# Fitting a nanobody to the ATP synthase epsilon chain

The surface this nanobody covered, on the ATP synthase epsilon chain from Bacteroidales, was made mostly of β-strands. It offered valines, a phenylalanine, a cysteine and a loop proline, with charged side chains among them. Every structure and outcome described here was predicted by computation, not measured.

Target sequence: MLQLVIVSPSGVVSRTAVEKVSFPGEMGAFTVLQGHAPLVSGLVRGEIVYAADGREERVGIVGGFVKVCRDEVEACVEIDAAKN

Starting nanobody: QVQLQESGGGLVQAGGSLRLSCAASGYSISPYTMGWYRQAPGKEREFVAAISSDGDTFYADSVKGRFTISRDNAKNTVYLQMNSLKPEDTAVYYCAAIDLGENPRFYWGQGTQVTVSS

The predicted pose of the binder on its target:
């Protein structure tokens, strides 16, 4: 399982274990799975998508950044209030 | 909890430079991602730059190539070097310590005003 943390200046958006999570990266959308190589990436406007409690979760963002290392996924984002 | 105090703000002409400092006390900044955010009148606080505990840097598109974030863990201080300043950079600049551990949260400084005149 990946350990996913999504934070914004207004608070914690999510802290959960997931099998995969998708991000709107600067070079295009990408998905992180267990065992992913280390990655740092800027994020653009779009949605972060993951599954929690059997439900697909979508977090609208206007931008941010993400760091992936050893199955820890840490995203700092600005929330798109119109999409949440 | 970590306490953050910004300094180095002021009035500068367009094209000029400023260096902001953020001194931390109470706790070491070593485990935190440190960041700078800014807020102009009537706008939401926006991301400017961040530096991870491992030294990876991230910048908003509007400041790339002009601003440089750095940290000095021995002095418990983070810096923002701002070059080629534009009137659009006018804002209150806030230092943030971002705890991404067991209880993720932001810790904020008081802010320092940067005013860029044309």
């Amino acid at each position: 399982m990946l350990q996913l943390v999504i934070v914004s200046p207004s608070g914690v958006v999510s802290r959960t274990a997931v099998e995969k999570v998708s991000f709107p990266g600067e070079m295009g959308a990408f998905t992180v799975l267990q065992g992913h190589a280390p990655l740092v990436s800027g994020l653009v406007r779009g949605e972060i998508v993951y599954a929690a409690d059997g439900r697909e979760e979508r977090v609208g963002i206007v931008g941010g950044f993400v760091k992936v290392c050893r199955d820890e996924v840490e995203a700092c984002v600005e929330i798109d209030a119109a999409k949440n | 909890q970590v306490q953050l105090q910004e300094s180095g703000g002021g009035l500068v002409q367009a094209g000029g430079s400023l260096r902001l400092s953020c001194a931390a006390s109470g706790y070491s900044i070593s485990p935190y991602t440190m960041g700078w955010y800014r807020q102009a009148p009537g706008k939401e606080r926006e991301f400017v730059a961040a530096i991870s505990s491992d030294g990876d840097t991230f910048y908003a598109d509007s400041v790339k190539g002009r601003f440089t974030i750095s940290r000095d863990n021995a002095k418990n201080t983070v810096y923002l070097q701002m070059n080629s300043l534009k009137p659009e950079d006018t804002a209150v600049y806030y230092c943030a310590a971002i705890d991404l551990g067991e209880n993720p949260r932001f810790y904020w400084g008081q802010g320092t005003q940067v005013t860029v005149s044309s």

Numbering runs sequentially along each chain rather than by an antibody scheme. At the start, the binder's CDR2 loop and neighboring residues covered target V40, F65 and K67, while its CDR3 loop lay across target V5, V7, P9, R15, E74 and C76. A script chose the substitutions, building each candidate on the running best.

## 1. F58Y/F106N

The binder bearing F58Y/F106N was predicted to fall far short of the starting design. Binder F58, in CDR2, had rested against target V40 and F65, and F106, in CDR3, against target V7, S8 and P9. The candidate could not be placed reliably on the target, so its contacts were unknown. Adding polarity at both hydrophobic sites may have been costly, but neither substitution could be singled out.

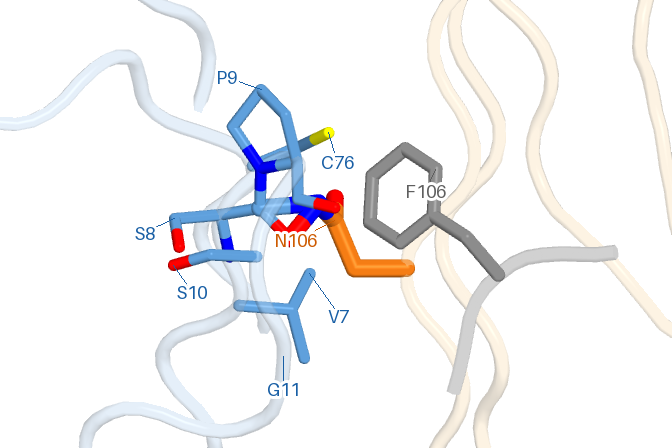
F106N beside target V7, S8 and P9, with the old side chain in gray, the new one in orange and target residues in blue. Only one of the repeated predictions is pictured each time, with dashes for its possible hydrogen bonds; the description keeps to bonds found in a majority of the models.

## 2. E102L/P104F

With E102L/P104F, modelled binding dropped. In CDR3, E102 had made a backbone hydrogen bond to target R15, which leucine only grazed. P104 had lain against target V5 and R15, whereas phenylalanine met V7. Binder L100 also lost target V7 and C76, suggesting that the larger ring displaced a neighbor.

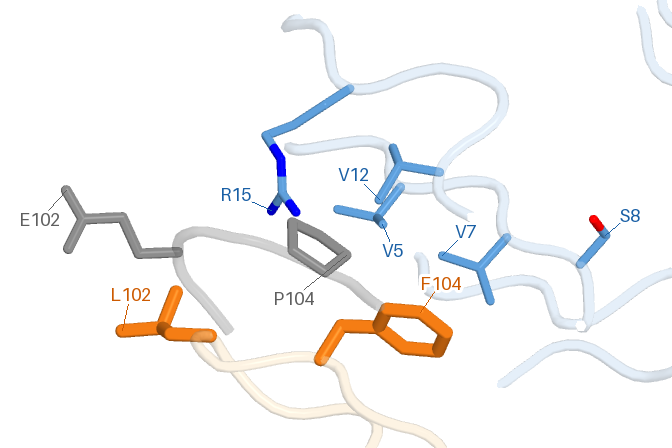
E102L/P104F near target V5, V7 and R15.

## 3. D54E/F58M

When D54E/F58M was introduced into CDR2, predicted binding weakened greatly. Local contacts did not explain why: E54 kept the salt bridge to target K67, and M58 still met target V40 and F65. Despite some gains elsewhere, binder Y37 lost target P9 and binder F47 lost target E78, perhaps reflecting a shift in how the framework sat.

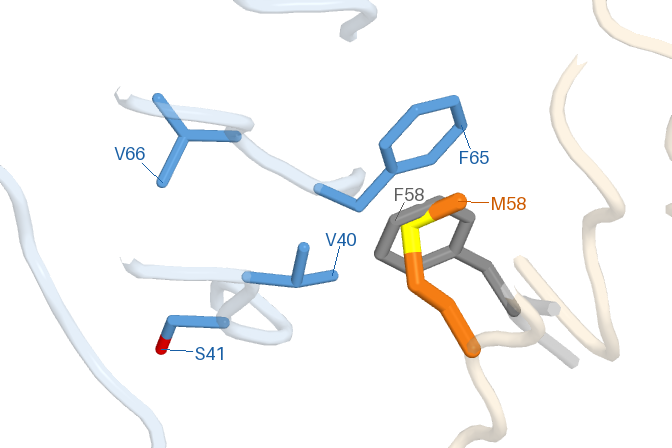
F58M alongside target V40, S41 and F65.

## 4. D56Y/E102D

The modelled interaction of the D56Y/E102D variant gained strength, and it replaced the starting design as the running best. In CDR2, Y56 stayed against target V40 but gave up the salt bridge to K67. In CDR3, D102 kept the backbone hydrogen bond to target R15 and added a salt bridge. The shorter acid may have placed its charge better, although the gain belonged to the pair.

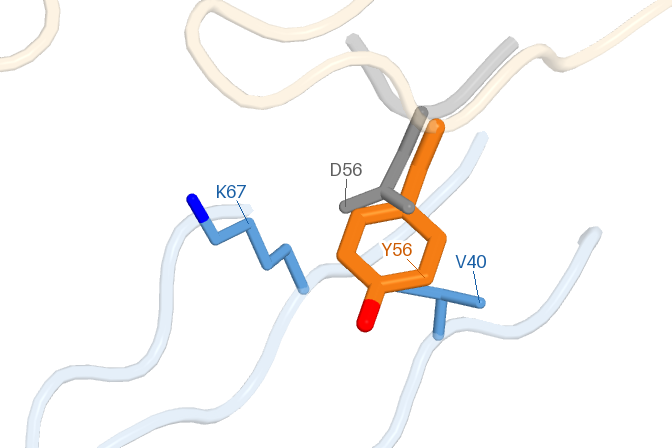
D56Y next to target V40 and K67.

## 5. F106W

As for F106W, predicted binding got worse. Tryptophan retained target V7, S8 and P9 and also reached C76. Other contacts appeared too, but binder Y37 lost target P9, binder P104 lost target V5, and binder D102 lost its salt bridge to target R15. The bulkier ring seemed to fit at its neighbors' expense.

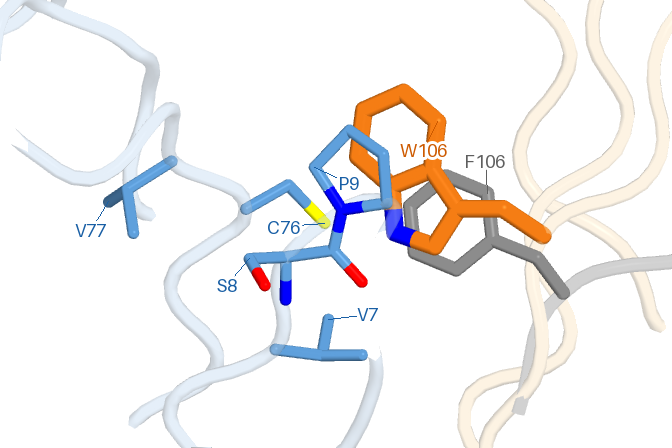
F106W among target V7, S8, P9 and C76.

## 6. S52W/Y56D

Where S52W/Y56D was made, predicted affinity climbed, and both substitutions were carried forward. In CDR2, S52 had only brushed target K67. Tryptophan spread over target V40, F65 and K67 and hydrogen-bonded to E74, a good use of a broad ring with a polar NH. Restoring D56 recovered its salt bridge to target K67. Together these apparently outweighed losses that included binder K64's salt bridge to target E26.

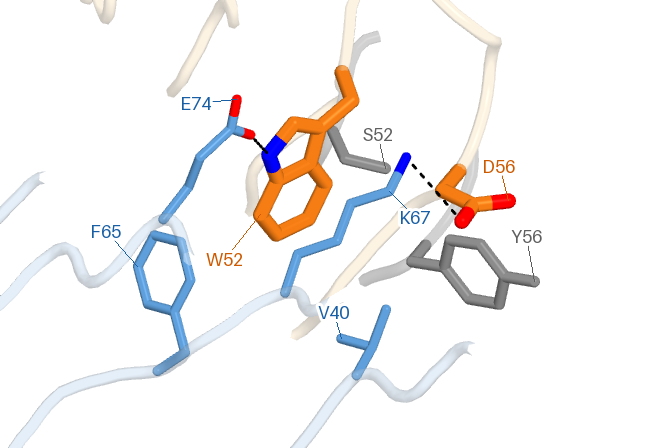
S52W/Y56D with target V40, F65, K67 and E74.

## 7. D56W/F58L

The D56W/F58L binder badly underperformed the running best in the predictions. W56 traded the salt bridge to target K67 for contact with P38, L39 and V40. F58 had covered target V40, S41, G42 and F65, but leucine held only S41 and F65. Binder W52 also lost its hydrogen bond to target E74. Redistributing bulk within CDR2 may have spoiled the loop's fit.

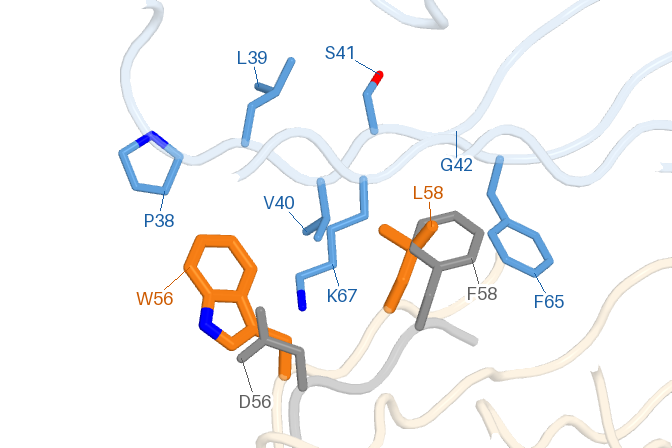
D56W/F58L beside target P38, L39, V40, S41 and F65.

## 8. D99E/F106I

With D99E/F106I, computed binding fell sharply. Neither acid at CDR3 position 99 had a lasting contact with the target. I106 kept target V7 and S8 but no longer reached P9, which binder Y37 lost as well. Aromatic rings often stack well against proline, so losing the ring was a plausible cause, though D99E could have altered the loop's shape.

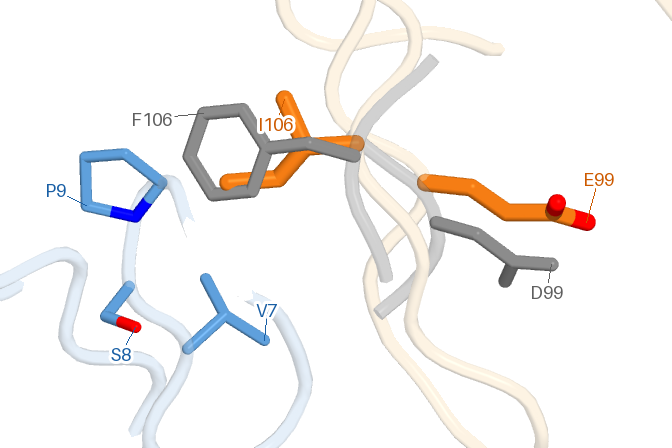
D99E/F106I with target V7, S8 and P9.

## 9. L100F

Introducing L100F improved predicted binding and gave a new running best. Leucine at this CDR3 position had touched target V7 and E74. Phenylalanine kept both and extended to V5, although a backbone hydrogen bond to target R15 disappeared. Binder F106 also gained target C76. The larger, flatter side chain probably covered the valine patch more fully.

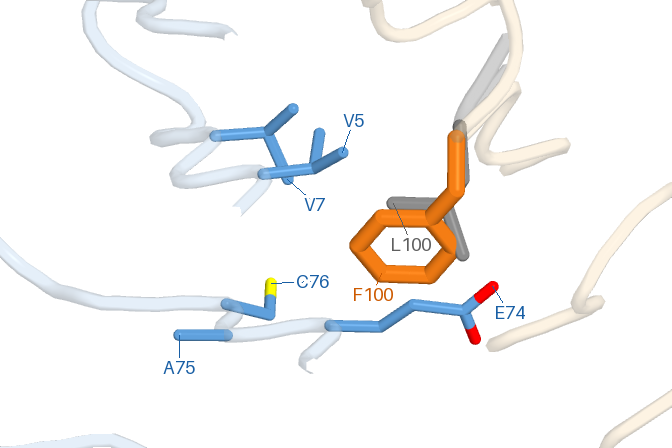
L100F near target V5, V7 and E74.

## 10. F100L/G101A

In the case of F100L/G101A, modelled binding got worse. Leucine kept target E74 but let go of V5 and V7. A101 made a backbone hydrogen bond to target R15, which glycine had only skimmed, while binder D102 lost its salt bridge to that arginine. The result was consistent with the valine patch favoring a ring, though G101A may have contributed.

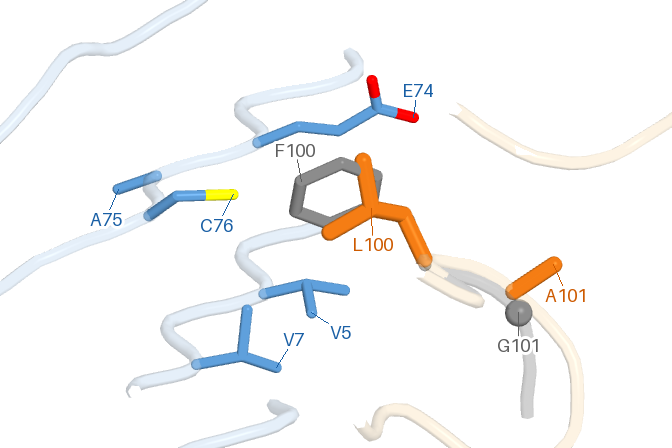
F100L/G101A alongside target V5, V7 and E74.

## 11. F100W/G101L

Where F100W/G101L was made, predicted affinity was roughly preserved, and the running best stayed in place. W100 kept target V5, V7 and E74, adding contact with A75 and a hydrogen bond to E74. L101 formed a backbone hydrogen bond to target R15. The site appeared to accept a larger aromatic residue, but the extra contacts brought no clear benefit.

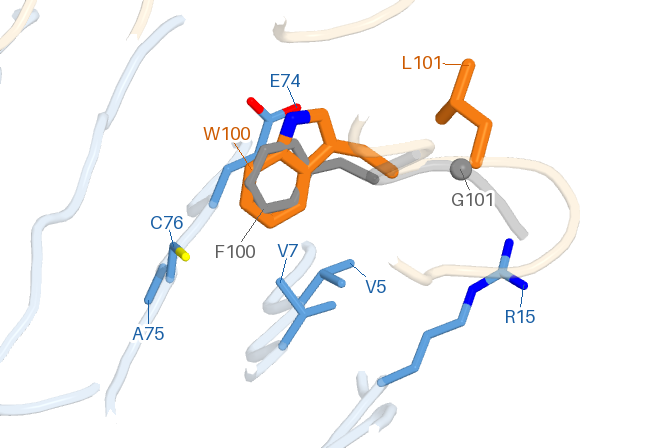
F100W/G101L among target V5, V7, R15, E74 and A75.

## 12. W52H

The binder bearing W52H was predicted to underperform the running best. Histidine still leaned on target K67 but lost V40, F65 and the hydrogen bond to E74. With no contact changes elsewhere, this suggested that the smaller, more polar ring could not span the site as tryptophan had.

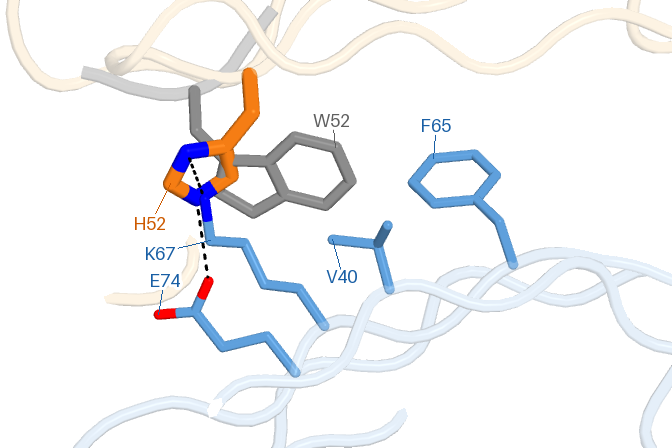
W52H beside target V40, F65, K67 and E74.

## 13. F58R/D99E

With F58R/D99E, modelled binding dropped steeply. R58 formed a salt bridge to target E26 and kept V40 and F65, but lost S41 and G42. Binder residue 99 scarcely reached target V7 before or after. A flexible, charged side chain was probably a poor replacement for a ring on this largely nonpolar patch, although the share due to D99E was again unknown.

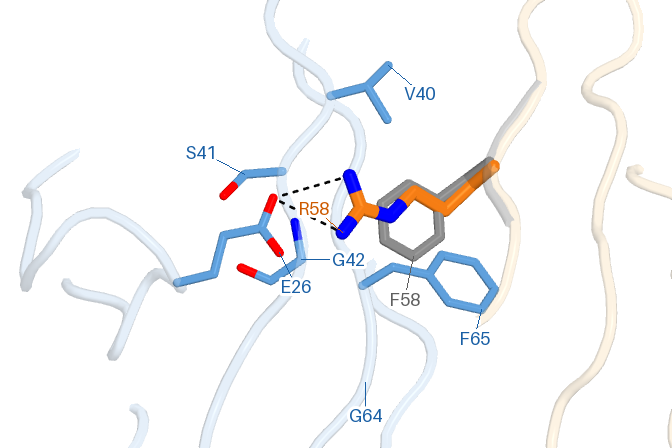
F58R near target E26, V40, S41, G42 and F65.

## 14. T33H/F58T

When T33H/F58T was introduced, predicted binding became much weaker. In CDR1, H33 hydrogen-bonded to target E74, which T33 had hardly touched, but binder W52 lost its own bond to that acid. T58 retained only target V40, giving up S41, G42 and F65. Binder Y37's contact with target P9 and binder D102's salt bridge went too. Lost packing and competition for target E74 could both have mattered.

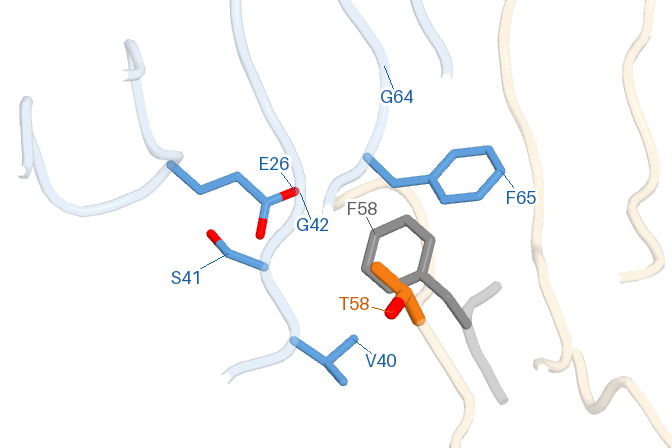
F58T with target V40, S41, G42 and F65.

## 15. F106R

The F106R variant's computed interaction lost much of its strength. Arginine kept target P9 and C76, formed a salt bridge to E78 and hydrogen-bonded to the backbone of V77. However, it left target V7 and S8, and binder framework residues Y37 and W108 both lost target P9. New polar bonds apparently could not replace the aromatic cluster around that proline.

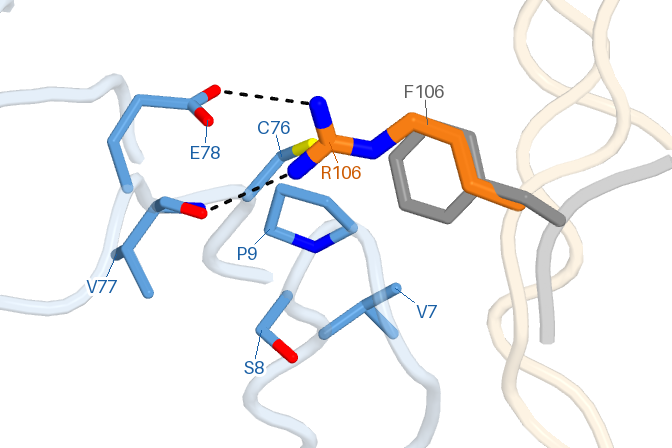
F106R among target V7, P9, C76, V77 and E78.

## 16. D56T

As for D56T, predicted binding stayed about where it was, and the substitution was not kept. Threonine still touched target K67 but could not form the salt bridge, and both it and binder W52 lost target V40. That bridge therefore looked dispensable, perhaps because binder D54 also paired with the same lysine.

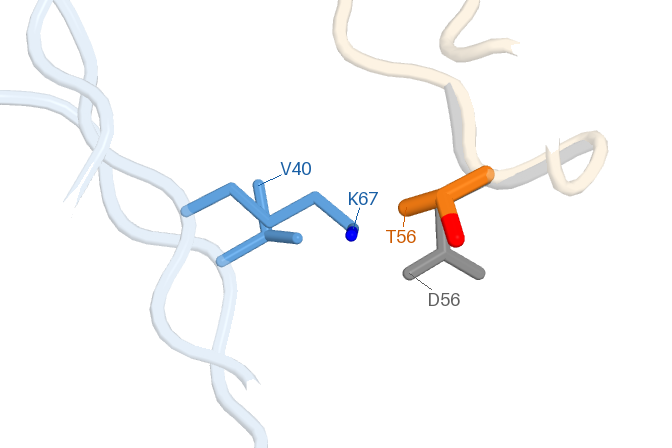
D56T next to target V40 and K67.

## 17. D56I/P104V

The binder bearing D56I/P104V fell short of the running best in the predictions. I56 touched target K67 but lost V40 and the salt bridge. V104 kept target V5 and exchanged R15 for V7 and V13, while binder D102 lost its salt bridge to target R15. Since D56T had tolerated similar losses at position 56, removing the loop-stiffening proline was a plausible cause, though isoleucine could not be ruled out.

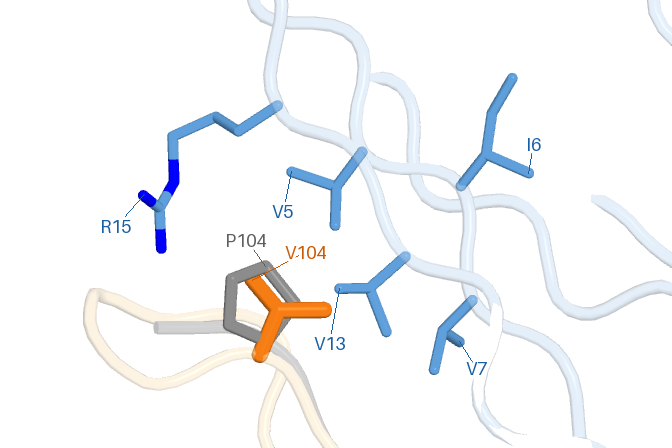
P104V beside target V5, V7, V13 and R15.

## The final design and the target's preferences

The best design overall was candidate 9, which carried S52W/L100F/E102D, with position 56 back at its original aspartate. It was predicted to bind far better than the start, and its interface was modelled with confidence.

Final sequence: QVQLQESGGGLVQAGGSLRLSCAASGYSISPYTMGWYRQAPGKEREFVAAIWSDGDTFYADSVKGRFTISRDNAKNTVYLQMNSLKPEDTAVYYCAAIDFGDNPRFYWGQGTQVTVSS

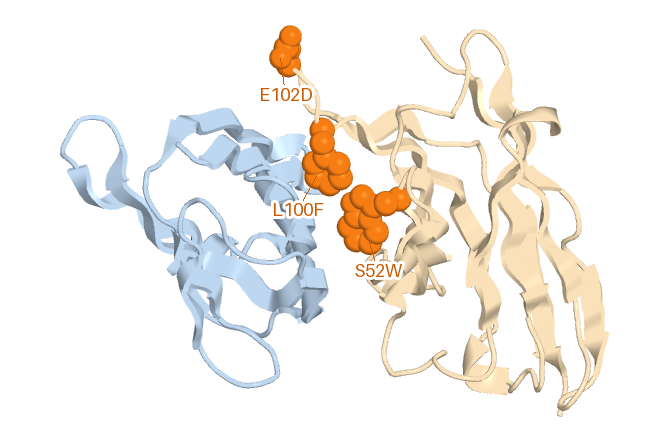
The final complex, with the target in pale blue, the binder in pale orange and the side chains changed by S52W/L100F/E102D as orange spheres.

The predictions favored aromatic side chains sized to their sites. In the binder's CDR2, that meant W52 reaching from target V40 and F65 to E74, and F58 covering target V40, S41, G42 and F65. Every candidate that replaced F58 fared far worse, although each carried a second substitution. In CDR3, it meant F100 over target V5 and V7, with tryptophan tolerated alongside G101L, and F106 joining binder Y37 and W108 around target P9.

Around these rings, the favored design placed acids against the target's basic residues: binder D102 at target R15, and binder D54 and D56 at target K67. The value of D102 was never isolated, and the charge at position 56 appeared optional. Proline looked worth keeping at binder position 104, though it was only replaced in pairs.

The predictions argued against shrinking binder W52, enlarging F106, or trading F58 or F106 for aliphatic, polar or charged side chains. Even candidates that gained a salt bridge at position 58 or 106 were predicted to bind far worse than the design that kept those rings.